# Reading a nanobody interface, one side chain at a time

Our target was phosphoribosylamine--glycine ligase from Corynebacterium, possibly just one domain of it: MSSVFTKIINGELPGRFIYRDDKVAAFLTIEPVAYGHTLVVPVEEVDKWTDIDQATWADMNDIAQQIGDGVIECFGSERAGYMIAGFEVPHAHIHIFPANDMSGYNLSTIMAADETDPAKMDDAAAKLRNFLGTDQNGYLP

Our starting binder was a nanobody of 115 residues: QVQLQESGGGLVQPGGSLRLSCAASGSISSFLAMGWYRQPPGKQREWVATILRDGGTNYADSVKGRFAISRDNAKNTVYLQMNDLKPEDTAVYYCNAMRLRGDSWGQGTQVTVSS

In silico complex, binder last:
């Protein structure tokens, strides 16, 4: 059985991709703490981040760091938040999000999917893609 | 756990139409999405269509323009309207309810497109 993130990668569910290649995908979460909140995931479905192949893990963190820079630049936050929880979706994912204080780490304050503005979500994705130099599908030229 | 039961399959000639139904034993509005998959003879199960909680739909390229997914939350039922059926559409069709922690699947209903 495939995870929700595998379904997004395969096109079975929609996703606003920021970056993707054969090993790593990054897309906006549909339940963000703030616009620009991105998930960085391995394309291979691995449940626990501690089980990810080391080369893939290194690639994920390289991409996560670049997205963190993009979040600060595009959304003007003081920092980029970085967090792994992993208790809901059994597919490893790094949360990268704009953060101005510790309240940004309070995932109980997420916007539900029907509380987000699709135009703001599209704008956030476009800004981050432009920062990274990726196309509308998250690929480098 | 939610139980899903498909119906509406059968034998149909090329160019014909069928409407599949998927009745759920509980509320379908609580899932992230509902979908249809199919397994052609001797092949792996493949995705056909998805309907999101907000009503958005998406389709595999092979069925775009011919199939339409819809739902009735009051009846806890998802539908797949299949038009302009082709022999390649012959498969067992499965209903799927998507959650963050795994899926629920129906038993499947056979669709056979043959002259």
């Amino acid at each position: 059985m495939s995870s929700v993130f595998t379904k997004i990668i395969n096109g079975e569910l929609p996703g606003r991709f920021i970056y993707r290649d054969d090993k790593v995908a990054a897309f906006l979460t549909i339940e963000p703490v703030a616009y620009g909140h991105t998930l960085v995931v391995p394309v291979e479905e691995v449940d626990k981040w501690t089980d990810i192949d080391q080369a893939t893990w290194a690639d994920m963190n390289d991409i996560a760091q670049q997205i963190g820079d993009g979040v600060i630049e595009c959304f003007g936050s003081e920092r980029a938040g970085y967090m792994i929880a992993g208790f809901e979706v059994p597919h490893a994912h790094i949360h990268i999000f704009p953060a101005n204080d510790m309240s940004g780490y309070n995932l109980s304050t997420i916007m539900a999917a029907d509380e987000t503005d699709p135009a703001k979500m599209d704008d956030a994705a476009a800004k981050l893609r432009n920062f990274l130099g990726t196309d509308q599908n998250g690929y480098l030229p | 756990q939610v139980q899903l039961q498909e119906s509406g399959g059968g034998l149909v000639q090329p160019g014909g139409s069928l409407r599949l139904s998927c009745a759920a034993s509980g509320s379908i509005s609580s899932f992230l999405a509902m979908g249809w998959y199919r397994q052609p003879p001797g092949k792996q199960r493949e995705w056909v269509a998805t309907i999101l909680r907000d009503g958005g739909t998406n389709y595999a390229d092979s069925v775009k323009g011919r199939f339409a997914i819809s739902r009735d939350n009051a009846k806890n039922t998802v539908y797949l309207q299949m038009n302009d059926l082709k022999p390649e559409d012959t498969a067992v069709y499965y209903c799927n309810a998507m959650r963050l922690r795994g899926d629920s699947w129906g038993q499947g209903t056979q669709v056979t497109v043959s002259s």

Numbering runs sequentially along each chain, without an antibody scheme. The site on the target took in helical Val4 and Lys7, the nearby chain start, and loops carrying Gly11 to Pro14, Ile30 and Glu31, and Phe87 to Pro90. The nanobody met the Gly11 to Pro14 stretch with CDR2 and the framework residues Tyr37 and Trp47, while CDR3 reached Lys7, Leu13, Glu88 and Val89.

Every structure and every change in binding here was computed from modelled interfaces, and none was measured. A script made each candidate by editing the best design so far, which we will call the incumbent.

## Around the three CDRs

We began in CDR2 with L52I, where the binder's leucine packed against the target's Pro14. The predicted effect was neutral, and the starting design stayed. Isoleucine made the same contact, so either branched hydrocarbon apparently suited the proline ring.

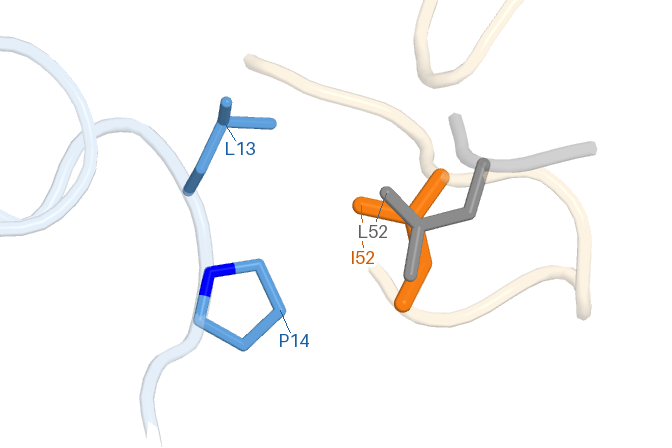
L52I beside the target's Leu13 and Pro14, with the old side chain in gray, the new one in orange and target residues in blue. Each close-up shows one of several predicted models, with close polar atoms joined by dashes; some don't hold up in repeat predictions, and the text doesn't count them.

Over in CDR3, L100R replaced a leucine that rested on the target's Val89. This candidate was a better predicted binder and became the incumbent. Arginine kept Val89, added packing on Glu88 and formed a salt bridge with Glu31, although the binder's Trp105 lost touch with the target's Met1. Arginine carries a charge at the end of a long, partly greasy stem, which probably suited a patch mixing valine with glutamates.

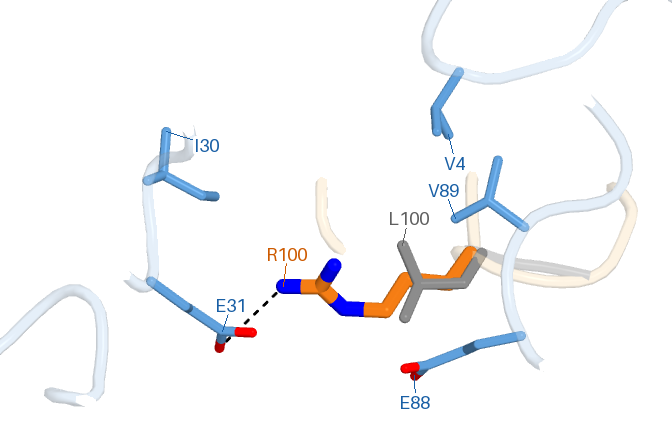
L100R with the target's Glu31, Glu88 and Val89.

Then came L32E in CDR1, where leucine now only grazed the target's Val4. The predicted effect was negative. Glutamate brushed Ile30 instead, and Trp105 regained Met1. A likely cost was putting a charge among hydrophobic side chains with no partner to offset it.

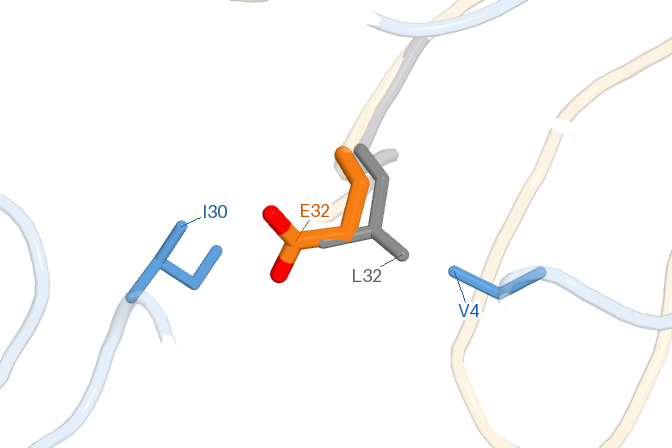
L32E near the target's Val4 and Ile30.

The edit T50L changed a CDR2 threonine that hydrogen-bonded to the backbone of the target's Glu12. The result was a much poorer predicted binder, for which no reliable bound arrangement emerged. Leucine is larger and has no hydroxyl, so it may have fitted badly, but we had no contacts to inspect.

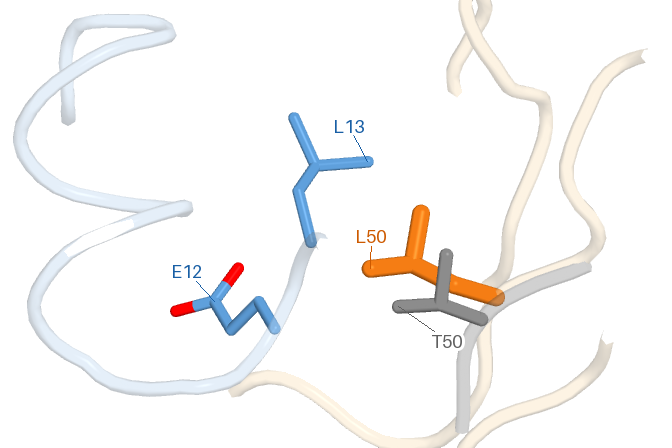
T50L alongside the target's Glu12 and Leu13.

One candidate combined G55D in CDR2 with R99N in CDR3. The glycine had no lasting contact with the target, and the arginine just skimmed Val4. Together they had a positive predicted effect, and both were carried forward. Aspartate also stayed clear of the target, and asparagine still skimmed Val4. The contacts did not explain the gain, and neither edit could be credited alone.

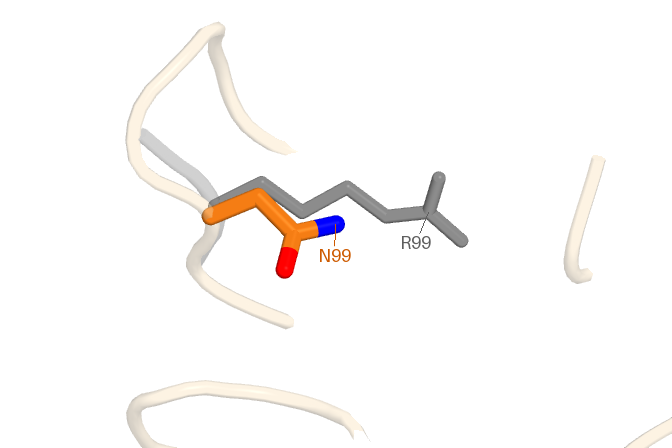
R99N, with no target residue near enough to be drawn.

With R101I, we turned to a CDR3 arginine that packed on the target's Glu88 and hydrogen-bonded to the backbone of Phe87. The predicted effect was strongly negative. Isoleucine retained the packing but gave up both the hydrogen bond and the positive charge. Beside an acidic residue, the charge may well have been the more important loss.

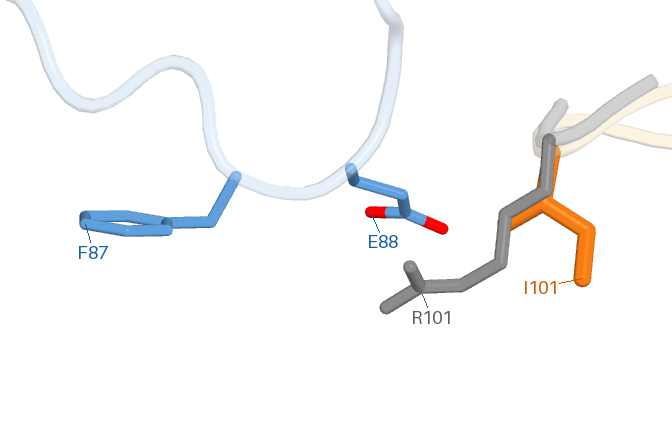
R101I with the target's Phe87 and Glu88.

The edit N99Q lengthened the binder's asparagine, which lay at the very edge of the target's Val4. Predicted binding was essentially unchanged, so asparagine stayed. Glutamine touched Val4 just as faintly, suggesting that the length of this amide mattered little.

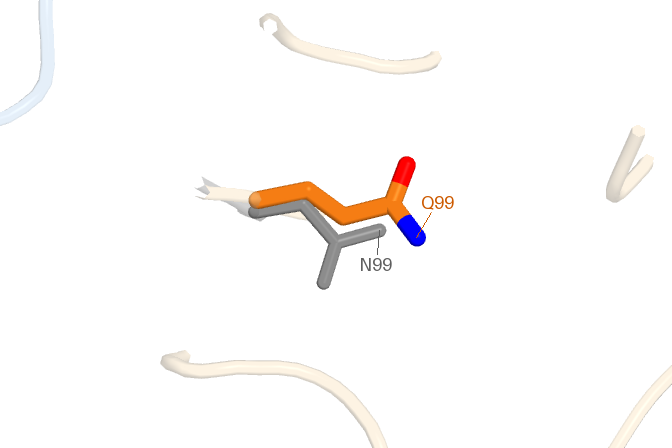
N99Q, shown without target residues because none lies close enough.

Next, L52P was paired with R100L. The binder's Leu52 sat on Pro14, while its Arg100 bridged to Glu31 and packed on Glu88 and Val89. This made a poorer predicted binder. Proline still met Pro14, but Leu100 kept only Val89, and the neighbouring Arg101 traded its Phe87 hydrogen bond for a salt bridge with Glu88. Undoing the earlier arginine gain could have accounted for the decline, leaving proline's own effect unknown.

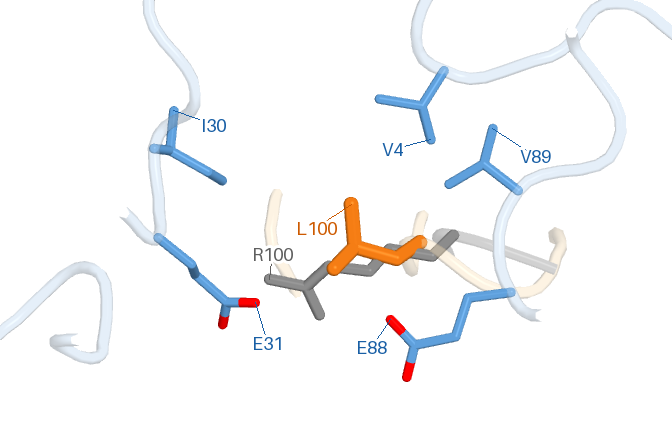
R100L among the target's Glu31, Glu88 and Val89.

## The contacts at Glu12, Glu31 and Lys7

The edit T50S removed just a methyl group from the binder's threonine, whose hydroxyl bonded to the target's Glu12 backbone. The predicted effect was large and negative, even though serine kept that bond. Elsewhere, the binder's Tyr37 and Asn96 gained hydrogen bonds to Lys7, while its Met98 left Leu13 and picked up Ser3. Taken with the leucine result, this suggested that threonine's exact shape helped seat the interface, and that a hydroxyl alone was insufficient.

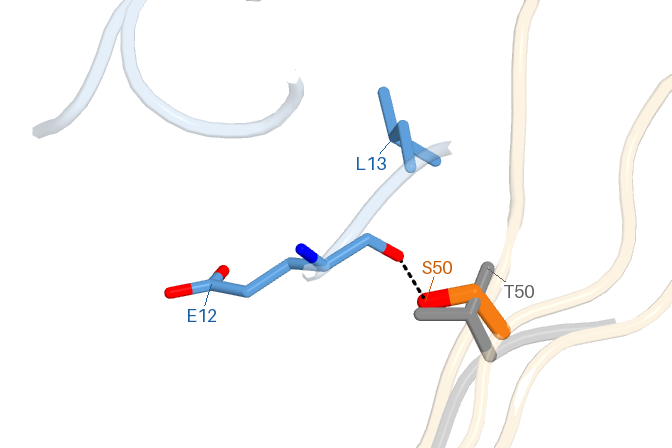
T50S next to the target's Glu12 and Leu13.

In R100D, we reversed the charge of the arginine that paired with the target's Glu31 and lay against Glu88 and Val89. That candidate was a far poorer predicted binder. Those contacts vanished, and aspartate placed its negative charge close to Glu88. Repulsion and shorter reach probably outweighed the packing that the binder's Met98 gained on Val4.

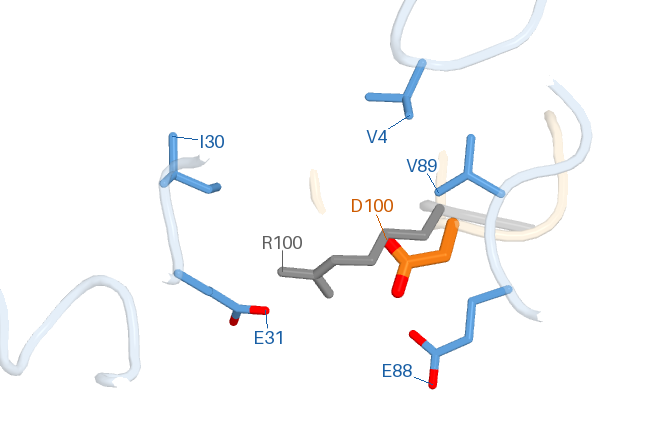
R100D facing the target's Glu31, Glu88 and Val89.

What about M98E, at a CDR3 methionine packed against the target's Lys7 and Leu13? Here the predicted effect was sharply negative, and the complex could not be modelled with confidence. We might have expected glutamate to pair with lysine, but the binder's Asp103 already did that. Methionine more likely supplied a nonpolar surface for Leu13 and the lysine's hydrocarbon stem.

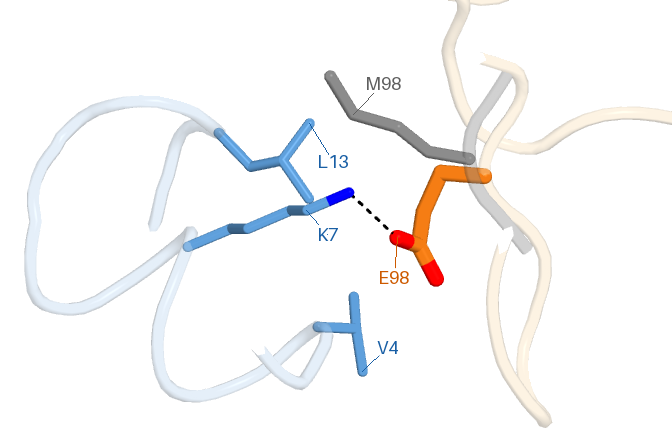
M98E with the target's Val4, Lys7 and Leu13.

The edit R100Y put an aromatic ring in place of the arginine spanning the target's Glu31, Glu88 and Val89. It yielded a poorer predicted binder. Tyrosine packed broadly, on Val4, Ile30, Glu31, Glu88 and Val89, but could not form the salt bridge. In this incumbent, wider contact apparently did not make up for the charge pair.

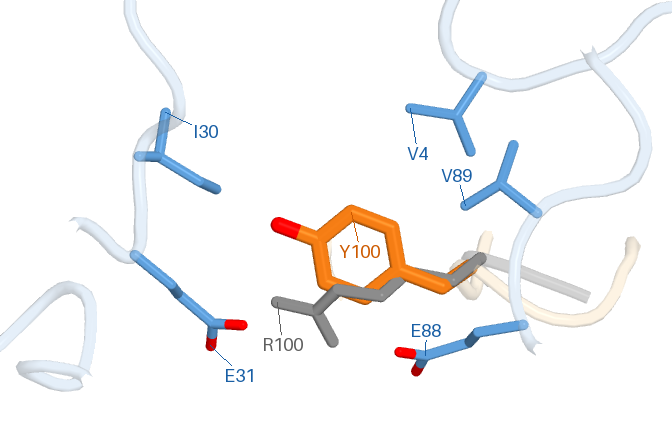
R100Y amid the target's Val4, Ile30, Glu31, Glu88 and Val89.

## The hydrophobic patches and the Glu88 loop

We then saw L32I together with R101K. The binder's Leu32 lightly touched Val4 and Ile30, and its Arg101 held the Phe87 backbone and packed on Glu88. The pair had no appreciable predicted effect, and neither edit was kept. Isoleucine grazed Val4 and Leu13, while lysine kept Glu88 and lost the hydrogen bond. Since R101I had lost that same bond at a heavy predicted cost, positive charge looked like the feature that mattered, though the accompanying edit left some uncertainty.

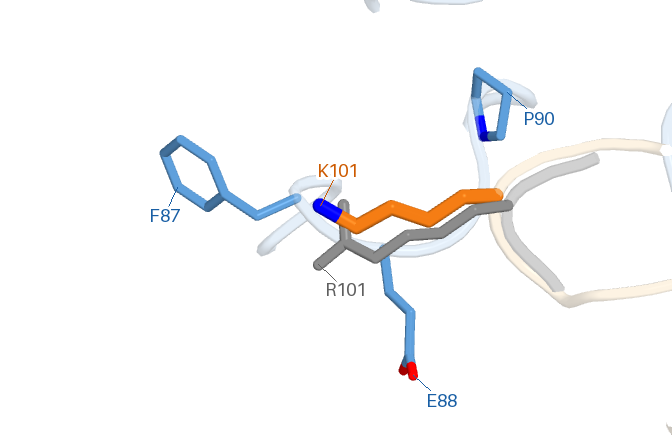
R101K near the target's Phe87, Glu88 and Pro90.

Another pairing joined L52F and N99I, at the leucine on the target's Pro14 and the asparagine skirting Val4. This was a much poorer predicted binder, with no trustworthy placement on the target. Phenylalanine may have been too bulky beside Pro14, or the branched isoleucine may have disturbed CDR3. We could not separate the two.

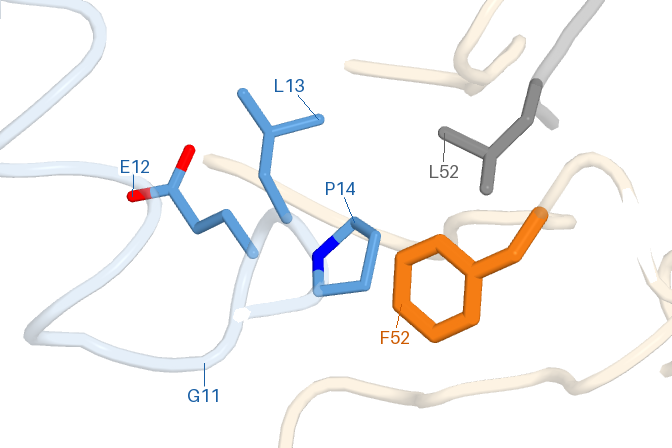
L52F beside the target's Gly11 to Pro14 stretch.

The edit N58L replaced a CDR2 asparagine that hydrogen-bonded to the backbone of the target's Gly11. Its predicted effect was positive, giving us a new incumbent. Leucine gave up the bond and packed on Leu13 and Pro14, and the binder's Leu32 settled against Val4. Water competes for hydrogen bonds, so covering this hydrophobic pair was plausibly worth more than the polar contact.

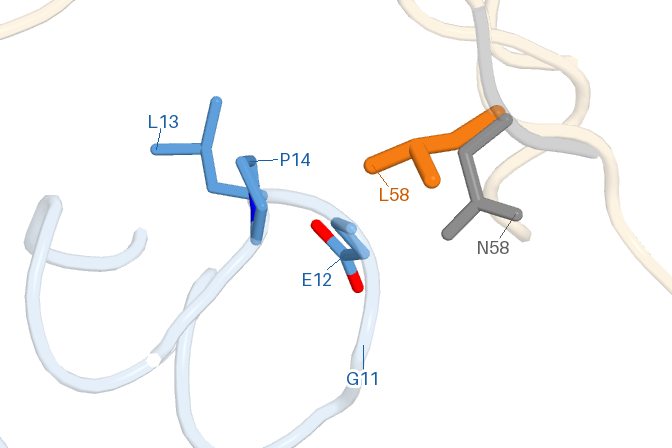
N58L with the target's Gly11, Glu12, Leu13 and Pro14.

Within CDR3, M98L came with R101D. The methionine packed on the target's Lys7 and Leu13, and the arginine engaged Phe87 and Glu88. The combined predicted effect was strongly negative. Leucine kept the methionine's contacts and added Val4, whereas aspartate hardly reached Glu88 and Pro90. The binder's Leu32 also lost its packing on Val4, as did Arg100 on Val89. Charge reversal beside Glu88 was the likelier culprit, but neither edit was tested alone.

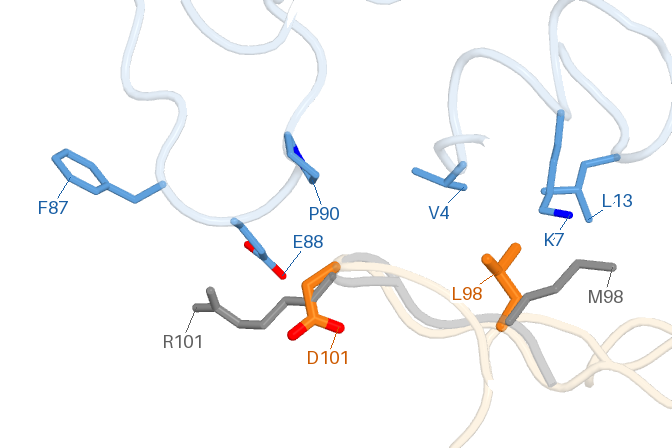
M98L and R101D with the target's Val4, Lys7, Leu13, Phe87, Glu88 and Pro90.

L32I then appeared by itself, at a CDR1 leucine now packed against the target's Val4. The candidate was neither a better nor a poorer predicted binder, and leucine stayed. Isoleucine touched Val4 only lightly. Given the earlier glutamate result, nonpolar character seemed to count for more here than a snug fit.

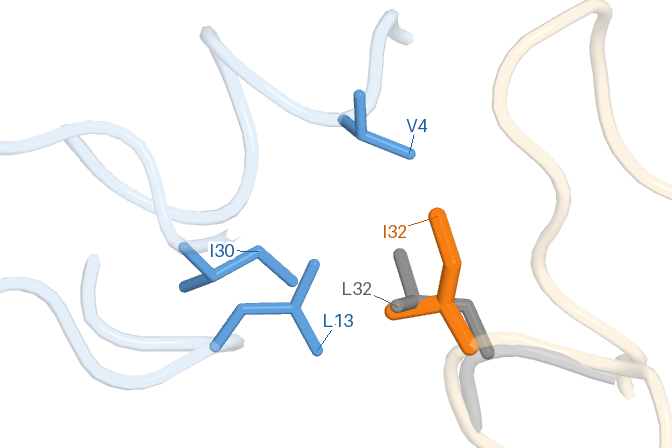
L32I near the target's Val4, Leu13 and Ile30.

R100Y also returned, now in the incumbent carrying Leu58, where arginine still bridged to the target's Glu31 and packed on Glu88 and Val89. This time the predicted effect was about neutral, and arginine was retained. Tyrosine packed on Glu88 and Val89 without a salt bridge. The contacts did not explain why the earlier penalty disappeared, but the salt bridge was evidently not indispensable in every predicted complex.

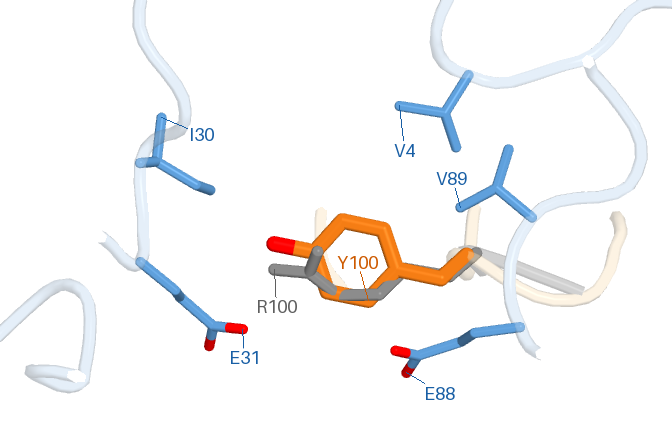
R100Y in the Leu58 design, with the target's Glu31, Glu88 and Val89.

## The whole interface

The best design overall carried G55D, N58L, R99N and L100R: QVQLQESGGGLVQPGGSLRLSCAASGSISSFLAMGWYRQPPGKQREWVATILRDDGTLYADSVKGRFAISRDNAKNTVYLQMNDLKPEDTAVYYCNAMNRRGDSWGQGTQVTVSS

It was a far better predicted binder than the starting nanobody, and its interface was modelled with confidence.

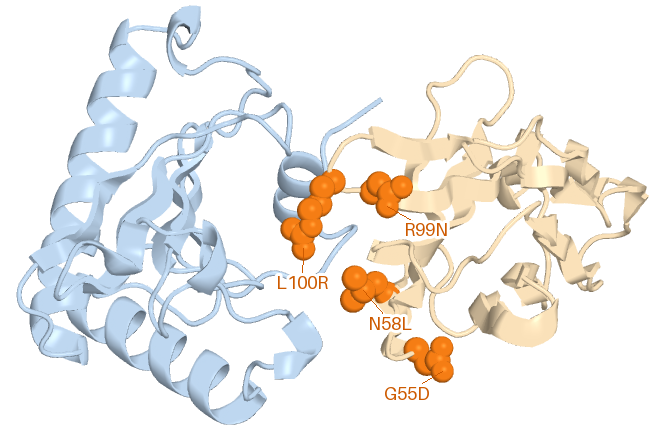
The final complex, with the target in pale blue, the binder in pale orange and the side chains that differ from the start as orange spheres.

So what did this target want? Along its Gly11 to Pro14 loop, the predictions favored threonine at binder position 50 for the Glu12 backbone, leucine or isoleucine at 52 for Pro14, and leucine at 58 across Leu13 and Pro14. The binder's Tyr37 and Trp47 also held Glu12, though they were never varied.

Near the target's Val4 and Lys7, the predictions favored nonpolar side chains: leucine or isoleucine at binder position 32, and methionine at 98. The binder's Asp103, also unedited, paired with Lys7 and packed on Met1. Its Asp55 and Asn99 helped as a pair, for reasons the contacts left open.

Toward the target's Glu31 and Glu88, the predictions favored long, positive side chains. Arginine was the most dependable choice at binder position 100, with tyrosine matching it in only one setting, and position 101 suited arginine or possibly lysine. The things to avoid, by these predictions, were acidic residues at 32, 98, 100 and probably 101, trading the charge at 101 for a hydrocarbon, and making Thr50 either smaller or bulkier.